# Substitutions in a nanobody designed against IbaG

The starting design is a nanobody of 126 residues that sits across a helical stretch and the neighbouring strand of its target, the acid stress protein IbaG from Escherichia coli. Every structure and binding outcome described here comes from a predictive model, and none has been measured.

The target sequence: MENNEIQSVLMNALSLQEVHVSGDGSHFQVIAVGELFDGMSRVKKQQTVYGPLMEYIADNRIHAVSIKAYTPAEWARDRKLNGF

The starting nanobody, numbered sequentially along its chain: EVQLVESGGGLVQPGGSLRLSCAASGFTFSDSFMYWVRQAPGKGLEWVATILLDADMTYYVDSVKGRFTISRDNAKKSLYLQMNSLRAEDTAVYYCARLEYILGDGQSTVRRDDYRGQGTLVTVSS

Predicted structure:
């Protein structure tokens, strides 16, 4: 599965401002930025992002995925730490 | 060691119902995402349904939506699949499986592993 396909799945399924995907075709890293995360616990943010990806993980198109989920305010503070 | 044991399969007529069970051991069940896959005769594995840590966060393949319900009981370390309005195309061996959910500092990871049970056969036929 390609990085841009994962980005499209998440942007289509969730109201996100930004999605950044990197990875080697088997293990992926996702940064999701969205106002929808405001007021959610860390675990709730994570599960919200994983939800649309479950089919692809279960059918072996994704072996592993790592998620960071931010509100836009959190992302504004942390983007340089992530190399942006 | 991780063990998953499926049960509840059988022969049923079209339109009938079955409830599958999966008994889990050897890992912290409440910290895992759980899912069902199935394999029809001569076909590859098909994802059926997933349940996250929040039991209300459930996801289904389109062909089973409205007919199947995935659920979990963390106290009993058990996963379930209620299958209603069964069709001939639902005939398959059903396997339960887990996804590792790993919390790290500032991020989390979900990873598929190799553990599945031996499966339980569901046959939908007149």
């Amino acid at each position: 599965m390609e990085n841009n396909e994962i980005q499209s799945v998440l942007m289509n399924a969730l109201s996100l401002q930004e999605v950044h995907v990197s990875g080697d075709g088997s293990h992926f890293q996702v940064i999701a930025v969205g106002e929808l995360f405001d007021g959610m616990s860390r675990v709730k943010k994570q599960q919200t992002v994983y939800g649309p990806l479950m089919e692809y993980i279960a059918d072996n198109r994704i072996h592993a995925v790592s998620i960071k989920a931010y509100t836009p305010a959190e992302w504004a503070r942390d983007r340089k730490l992530n190399g942006f | 060691e991780v063990q998953l044991v499926e049960s509840g399969g059988g022969l049923v007529q079209p339109g009938g119902s079955l409830r599958l069970s999966c008994a889990a051991s050897g890992f912290t069940f409440s910290d895992s995402f759980m899912y069902w896959v199935r394999q029809a005769p001569g076909k590859g594995l098909e994802w059926v349904a997933t349940i996250l840590l929040d039991a209300d966060m459930t996801y289904y393949v389109d062909s089973v939506k409205g007919r199947f319900t995935i659920s979990r009981d963390n106290a009993k370390k058990s996963l379930y699949l209620q299958m209603n309005s069964l069709r001939a195309e639902d005939t398959a061996v059903y396997y339960c499986a887990r996804l590792e959910y790993i919390l790290g500092d500032g991020q989390s990871t979900v990873r598929r592993d190799d553990y599945r049970g031996q499966g339980t056969l569901v046959t939908v036929s007149s």

The nanobody's CDR1 and CDR2 loops, with framework residue Trp47, cover the target's helical face from Lys44 to Ala58. CDR3 runs along the strand, where binder residues Ser108, Val110 and Arg112 form backbone hydrogen bonds with target Ile67, Val65 and His63. The target's Tyr50 lies between these surfaces, touched by both CDR1 and CDR3. Each step makes substitutions in the parent sequence, meaning the best design so far, and is compared with it.

1. What does Asp105Pro do in CDR3? It scores slightly above the parent sequence and is carried forward. Neither residue keeps a steady contact with the target, so the contacts do not explain the gain. Proline restricts the backbone and may help the loop hold a useful shape.

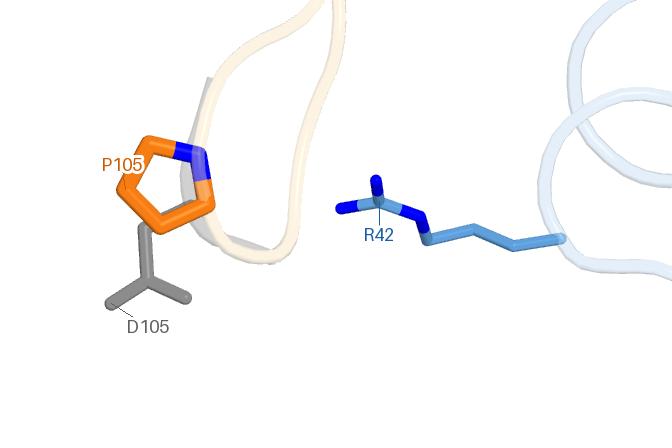
Asp105Pro near target Arg42, with the old side chain in gray, the new one in orange and the target's residues in blue. Only one of the repeated predictions is pictured each time, with dashes for its possible hydrogen bonds; the description keeps to bonds found in a majority of the models.

2. How does Val110Tyr fare, where CDR3 pairs with the target's strand? The predicted loss is large, and valine stays. Valine rests against target Tyr50 and shares a backbone hydrogen bond with Val65. Tyrosine keeps both contacts and adds packing against target Ile57 and Val65, but its neighbours suffer: binder Thr109 loses its bond to target Tyr50, and binder Arg111 leaves target His63 and Ala64. The ring is probably too bulky to fit without displacing the loop.

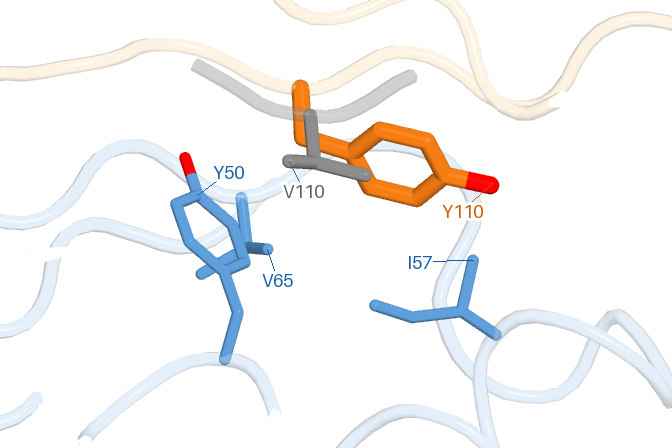
Val110Tyr beside target Tyr50, Ile57 and Val65.

3. What follows from Asp54Ser in CDR2 with Gly104Tyr in CDR3? Predicted binding is essentially unchanged, and neither is kept. Serine gives up the salt bridge to target Lys44 while preserving the backbone bond to Gln47. Tyrosine loses glycine's backbone bond to target Arg42 and finds no lasting partner. Both lost contacts seem dispensable, although a new bond from binder Val110 to target Tyr50 may compensate.

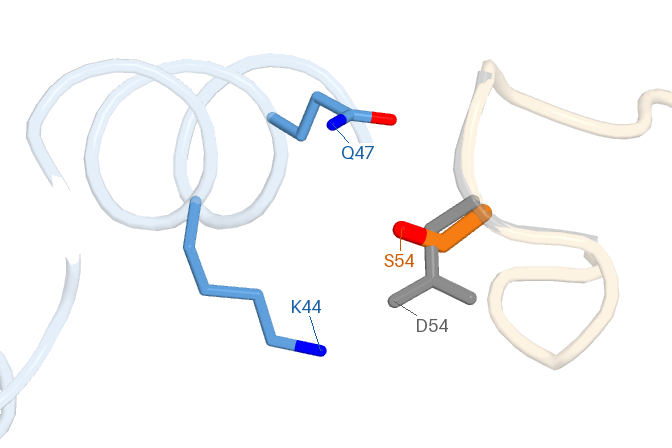
Asp54Ser with target Lys44 and Gln47.

4. Do Met57Asn in CDR2 and Gln107Arg in CDR3 move the prediction? The pair scores about level with the parent sequence, which stands. Methionine lies against target Lys44, Gln47 and Thr48, whereas asparagine hydrogen bonds to Gln47, and the binder's Asp54 salt bridge disappears. Arginine keeps glutamine's contact with target Lys68 and adds Ser66, but places a positive charge near that lysine. Gains and losses may be cancelling.

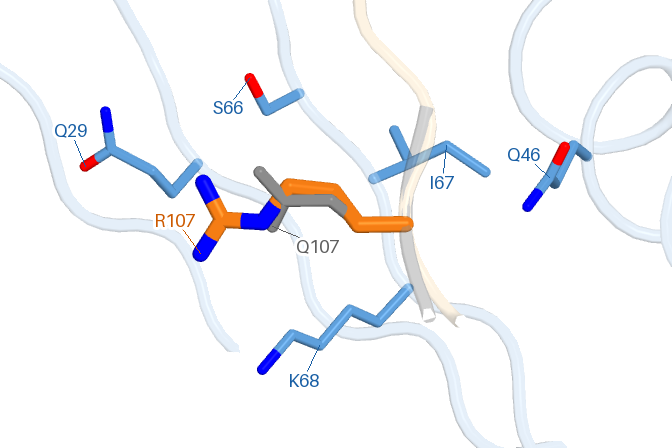
Gln107Arg among target residues including Ser66, Ile67 and Lys68.

5. What if Met57Asn comes with Thr109Tyr in CDR3? Predicted binding is reduced, so both are dropped. Asparagine now only grazes target Gln47, and binder Asp54 loses its links to target Lys44 and Gln47. Tyrosine lies on target Ala64 and Ser66 but lacks threonine's hydrogen bond to Ser66. A short hydroxyl side chain may suit this strand better, though the weakened CDR2 contacts could also be responsible.

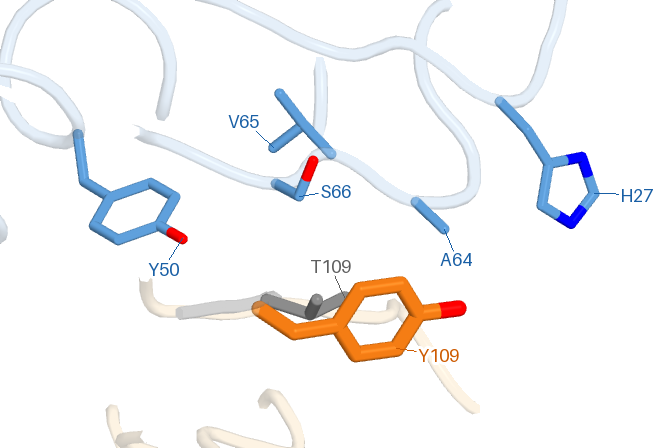
Thr109Tyr with target Tyr50, Ala64, Val65 and Ser66.

6. Where do Met57Phe, Val110Ile and Arg112Tyr together leave the design? It is inferior by the score and is set aside. Phenylalanine touches the same target residues as methionine, and isoleucine extends valine's packing to target Ile57. Tyrosine keeps the backbone pairing with target His63 but loses arginine's contact with Ile57 and hydrogen bond to Asn60. The binder's Asp54 salt bridge also goes. Extra bulk along CDR3 is a plausible cause, but no substitution is isolated.

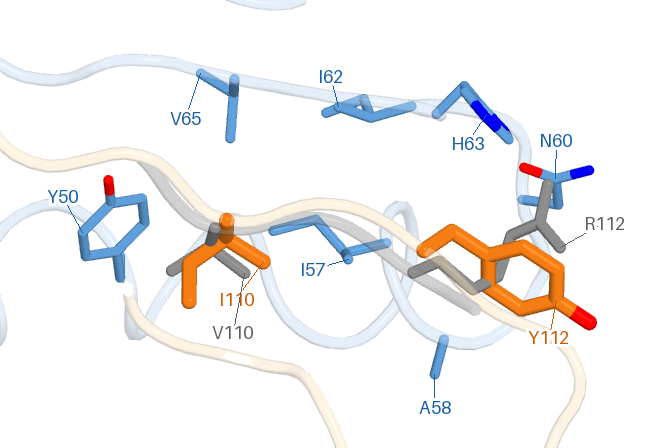
Arg112Tyr and Val110Ile facing target Tyr50, Ile57, Asn60, His63 and Val65.

7. What comes of Leu103Tyr and Arg112Ser, both in CDR3? The result is probably a predicted loss, and the parent sequence is retained. Tyrosine adds target Val43 to leucine's contact with Arg42. Serine holds the backbone of target His63 but no longer reaches Ile57 or Asn60 as arginine does. That shorter reach may matter, although the tyrosine could equally be at fault.

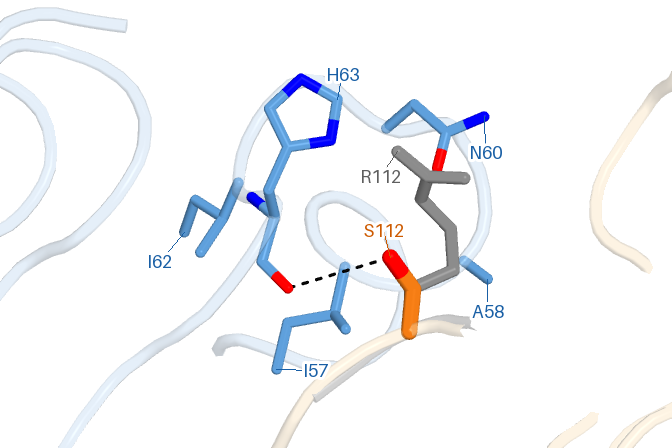
Arg112Ser near target Ile57, Ala58, Asn60 and His63.

8. Does Leu99Ile, which moves a side-chain branch in CDR3, make a difference? The score is about the same, and leucine remains. Leucine touches target Met54 and Ile57, while isoleucine touches only Ile57. Elsewhere, binder Arg111 and Tyr115 gain hydrogen bonds to target His63 and Ala58 as some nearby packing is lost. Either hydrophobic shape appears acceptable.

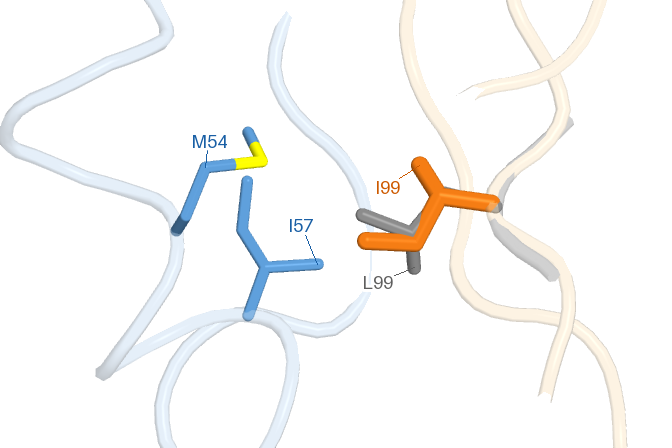
Leu99Ile beside target Met54 and Ile57.

9. How does the design respond to Asp54Tyr, Met57Leu and Val110Leu? It is less likely to bind, by the model, and none is kept. The new CDR2 residues merely brush target Gln47, giving up the salt bridge and methionine's broad packing. Binder Leu110 reaches past target Tyr50 to Met54 and Ile57, while binder Phe33 and Leu52 lose their hold on that same Met54. A larger residue at 110 may crowd the other loops, but its effect cannot be separated from the CDR2 changes.

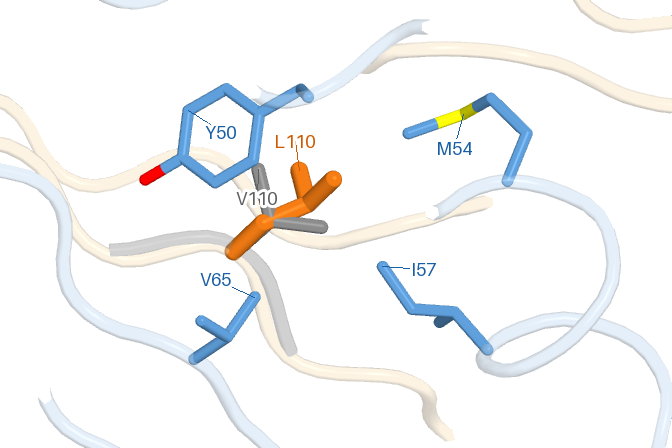
Val110Leu with target Tyr50, Met54, Ile57 and Val65.

10. What about Ala55Ser in CDR2 with Leu103Ile and Pro105Glu in CDR3? There is no clear predicted gain or loss, so the parent sequence continues. Binder position 55 has no steady contact either way. Isoleucine trades leucine's packing on target Arg42 for glancing contacts with Val43 and Gln46, and glutamate only skims Arg42. These positions lie at the rim of the interface, which may explain their tolerance.

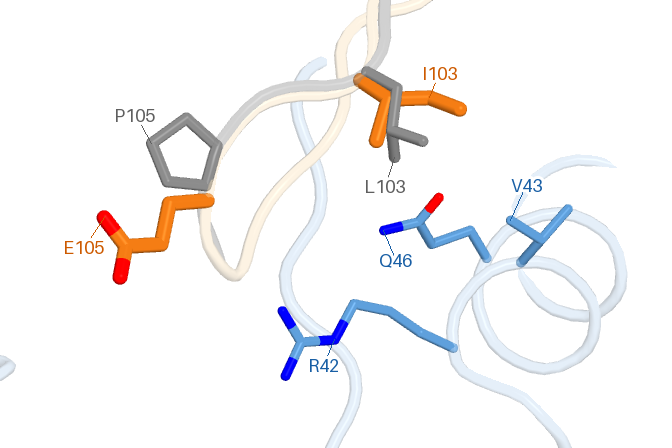
Leu103Ile and Pro105Glu near target Arg42, Val43 and Gln46.

11. What does Arg112Thr do alone? Predicted binding is about unchanged, and threonine is not adopted. It loses arginine's contacts with target Asn60, but still touches Ile57, pairs with His63 and adds a hydrogen bond to the His63 backbone. The position evidently needs neither a long side chain nor a positive charge.

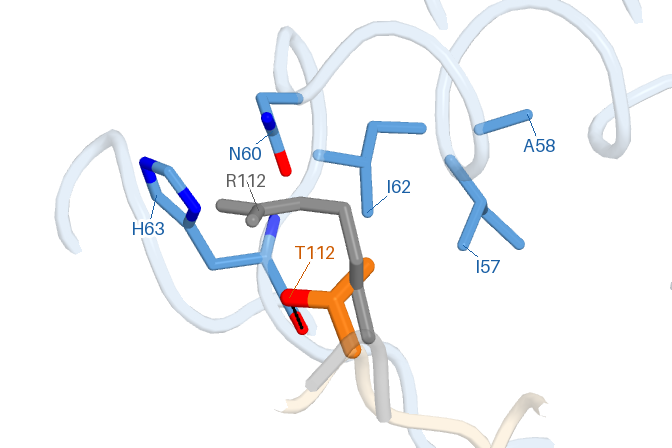
Arg112Thr with target Ile57, Ala58, Asn60 and His63.

12. What happens when Leu99Ile is joined by Tyr101Phe in CDR3? A slight predicted gain results, and both enter the parent sequence. Isoleucine again lets go of target Met54 and keeps Ile57. Phenylalanine stays on target Tyr50 and replaces tyrosine's hydrogen bond to Gln46 with packing. Since Leu99Ile alone is neutral, the gain probably comes from removing the hydroxyl or from the combination.

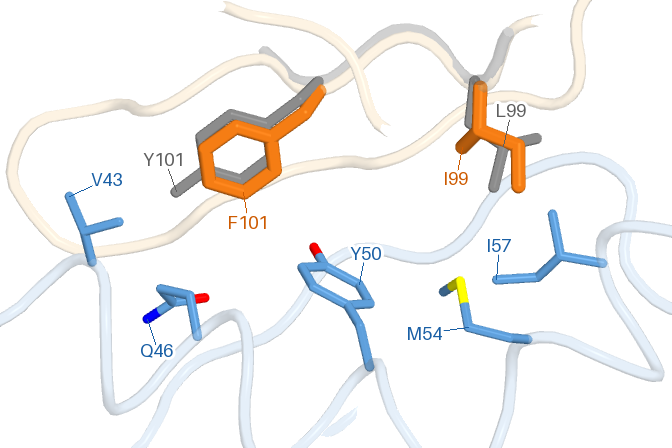
Tyr101Phe and Leu99Ile with target Val43, Gln46, Tyr50, Met54 and Ile57.

13. How do Gln107Glu, Val110Ala and Arg112Asn fare together along CDR3? Predicted binding is improved, and all three are carried forward. Glutamate adds target Ser66 to the existing Lys68 contact, and its charge should suit that lysine, though no salt bridge appears. Alanine keeps valine's contacts and gains a backbone bond to target Tyr50. Where arginine lies against target Ile57, Ala58 and Asn60, asparagine hydrogen bonds to the backbones of Ile57 and Ala58 while still pairing with His63. Binder Phe101 and Leu103 also reach target Val43, and binder Asp114 bonds to target Asn60. Smaller side chains may let the loop settle closer, but the credit belongs to the set.

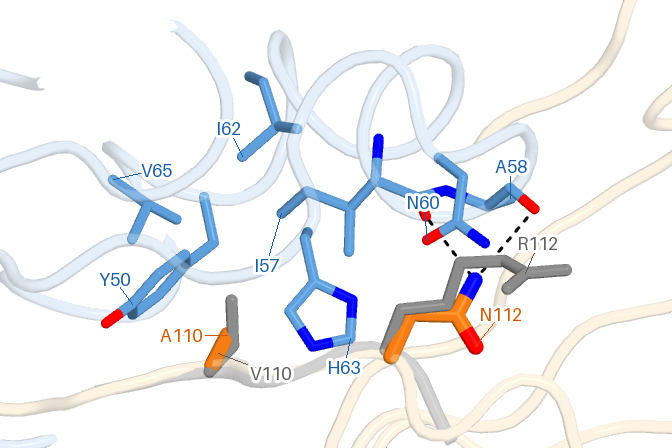
Arg112Asn and Val110Ala with target Tyr50, Ile57, Ala58, His63 and Val65.

14. What is the effect of Thr50Trp in CDR2? It scores below the parent sequence, so threonine stays. Threonine touches only target Met54, whereas tryptophan spreads over target Leu53, Met54, Glu55 and Ala58. Meanwhile binder Trp47 loses its contact with target Ala58. The new ring seems to compete for a surface that the framework already covers, and the added contacts bring no net benefit.

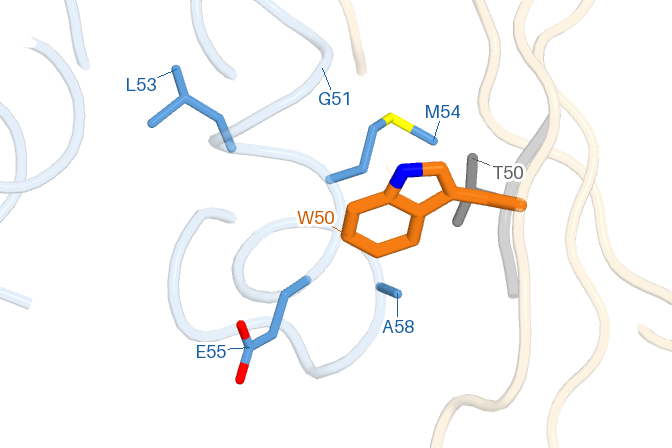
Thr50Trp against target Gly51, Leu53, Met54, Glu55 and Ala58.

15. What of Tyr35Arg, Leu52His and Ser108Ile, one in each CDR? The design scores far below the parent sequence and is discarded. In the parent, tyrosine touches target Ala58, leucine touches Gln47 and Met54, and serine hydrogen bonds to Gln46 and Tyr50. The model cannot place the variant reliably, so there are no new contacts to interpret. Charged or polar groups at packing sites could be responsible, as could the missing serine hydroxyl.

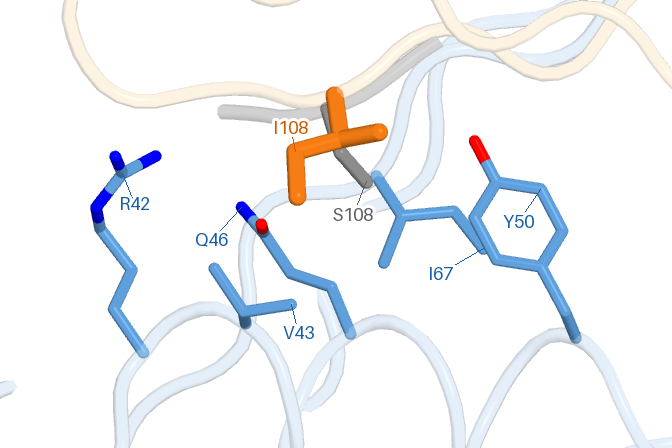
Ser108Ile with target Arg42, Val43, Gln46, Tyr50 and Ile67.

16. Where do Ser108Leu and Asn112His in CDR3 take the design? Predicted binding is sharply reduced, and neither is kept. Leucine retains a backbone bond to target Tyr50 but loses serine's side-chain bonds to Gln46 and Tyr50 and its pairing with Ile67. Histidine touches target Ile57 and bonds to Asn60, but gives up asparagine's bonds to Ile57, Ala58 and His63. Both ends of the strand pairing thus come undone. Together with step 15, this suggests that position 108 needs a small polar residue, although it is never changed alone.

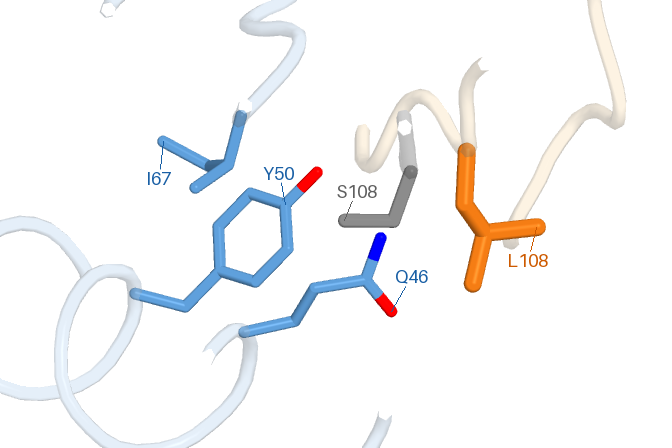
Ser108Leu beside target Gln46, Tyr50 and Ile67.

The best design overall comes from step 13 and carries Leu99Ile, Tyr101Phe, Asp105Pro, Gln107Glu, Val110Ala and Arg112Asn, all in CDR3. It scores far above the starting design, and its interface is predicted with confidence.

Its sequence: EVQLVESGGGLVQPGGSLRLSCAASGFTFSDSFMYWVRQAPGKGLEWVATILLDADMTYYVDSVKGRFTISRDNAKKSLYLQMNSLRAEDTAVYYCARIEFILGPGESTARNDDYRGQGTLVTVSS

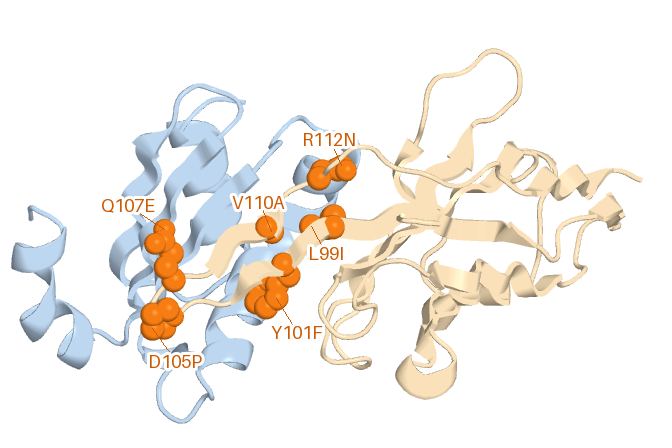
The whole final complex, with the target in pale blue, the binder in pale orange and side chains that differ from the start as orange spheres.

Against IbaG, the predictions favor a CDR3 that lies close along the target's strand, with binder positions 108, 110 and 112 paired to the backbones of target Ile67, Val65 and His63. The favored combination has serine at 108 to bond with target Gln46 and Tyr50, a small side chain such as alanine at 110, and asparagine at 112 to bond with the backbones of target Ile57 and Ala58. Binder Thr109 and Glu107 accompany them, facing target Ser66 and Lys68. Most of these preferences are inferred from substitutions made in groups.

On the helical face, the predictions favor hydrophobic cover for target Tyr50, Met54 and Ile57, supplied by binder Phe33, Leu52, Phe101 and either leucine or isoleucine at 99. The rim of the interface tolerates change, and the salt bridge to target Lys44 appears optional. What the predictions disfavor is bulk in the middle of the interface: tyrosine at binder position 110, tryptophan at binder position 50 and, probably, large hydrophobic residues at 108. A bigger side chain can touch more of this target and still reduce predicted binding, apparently by pushing its neighbours out of place.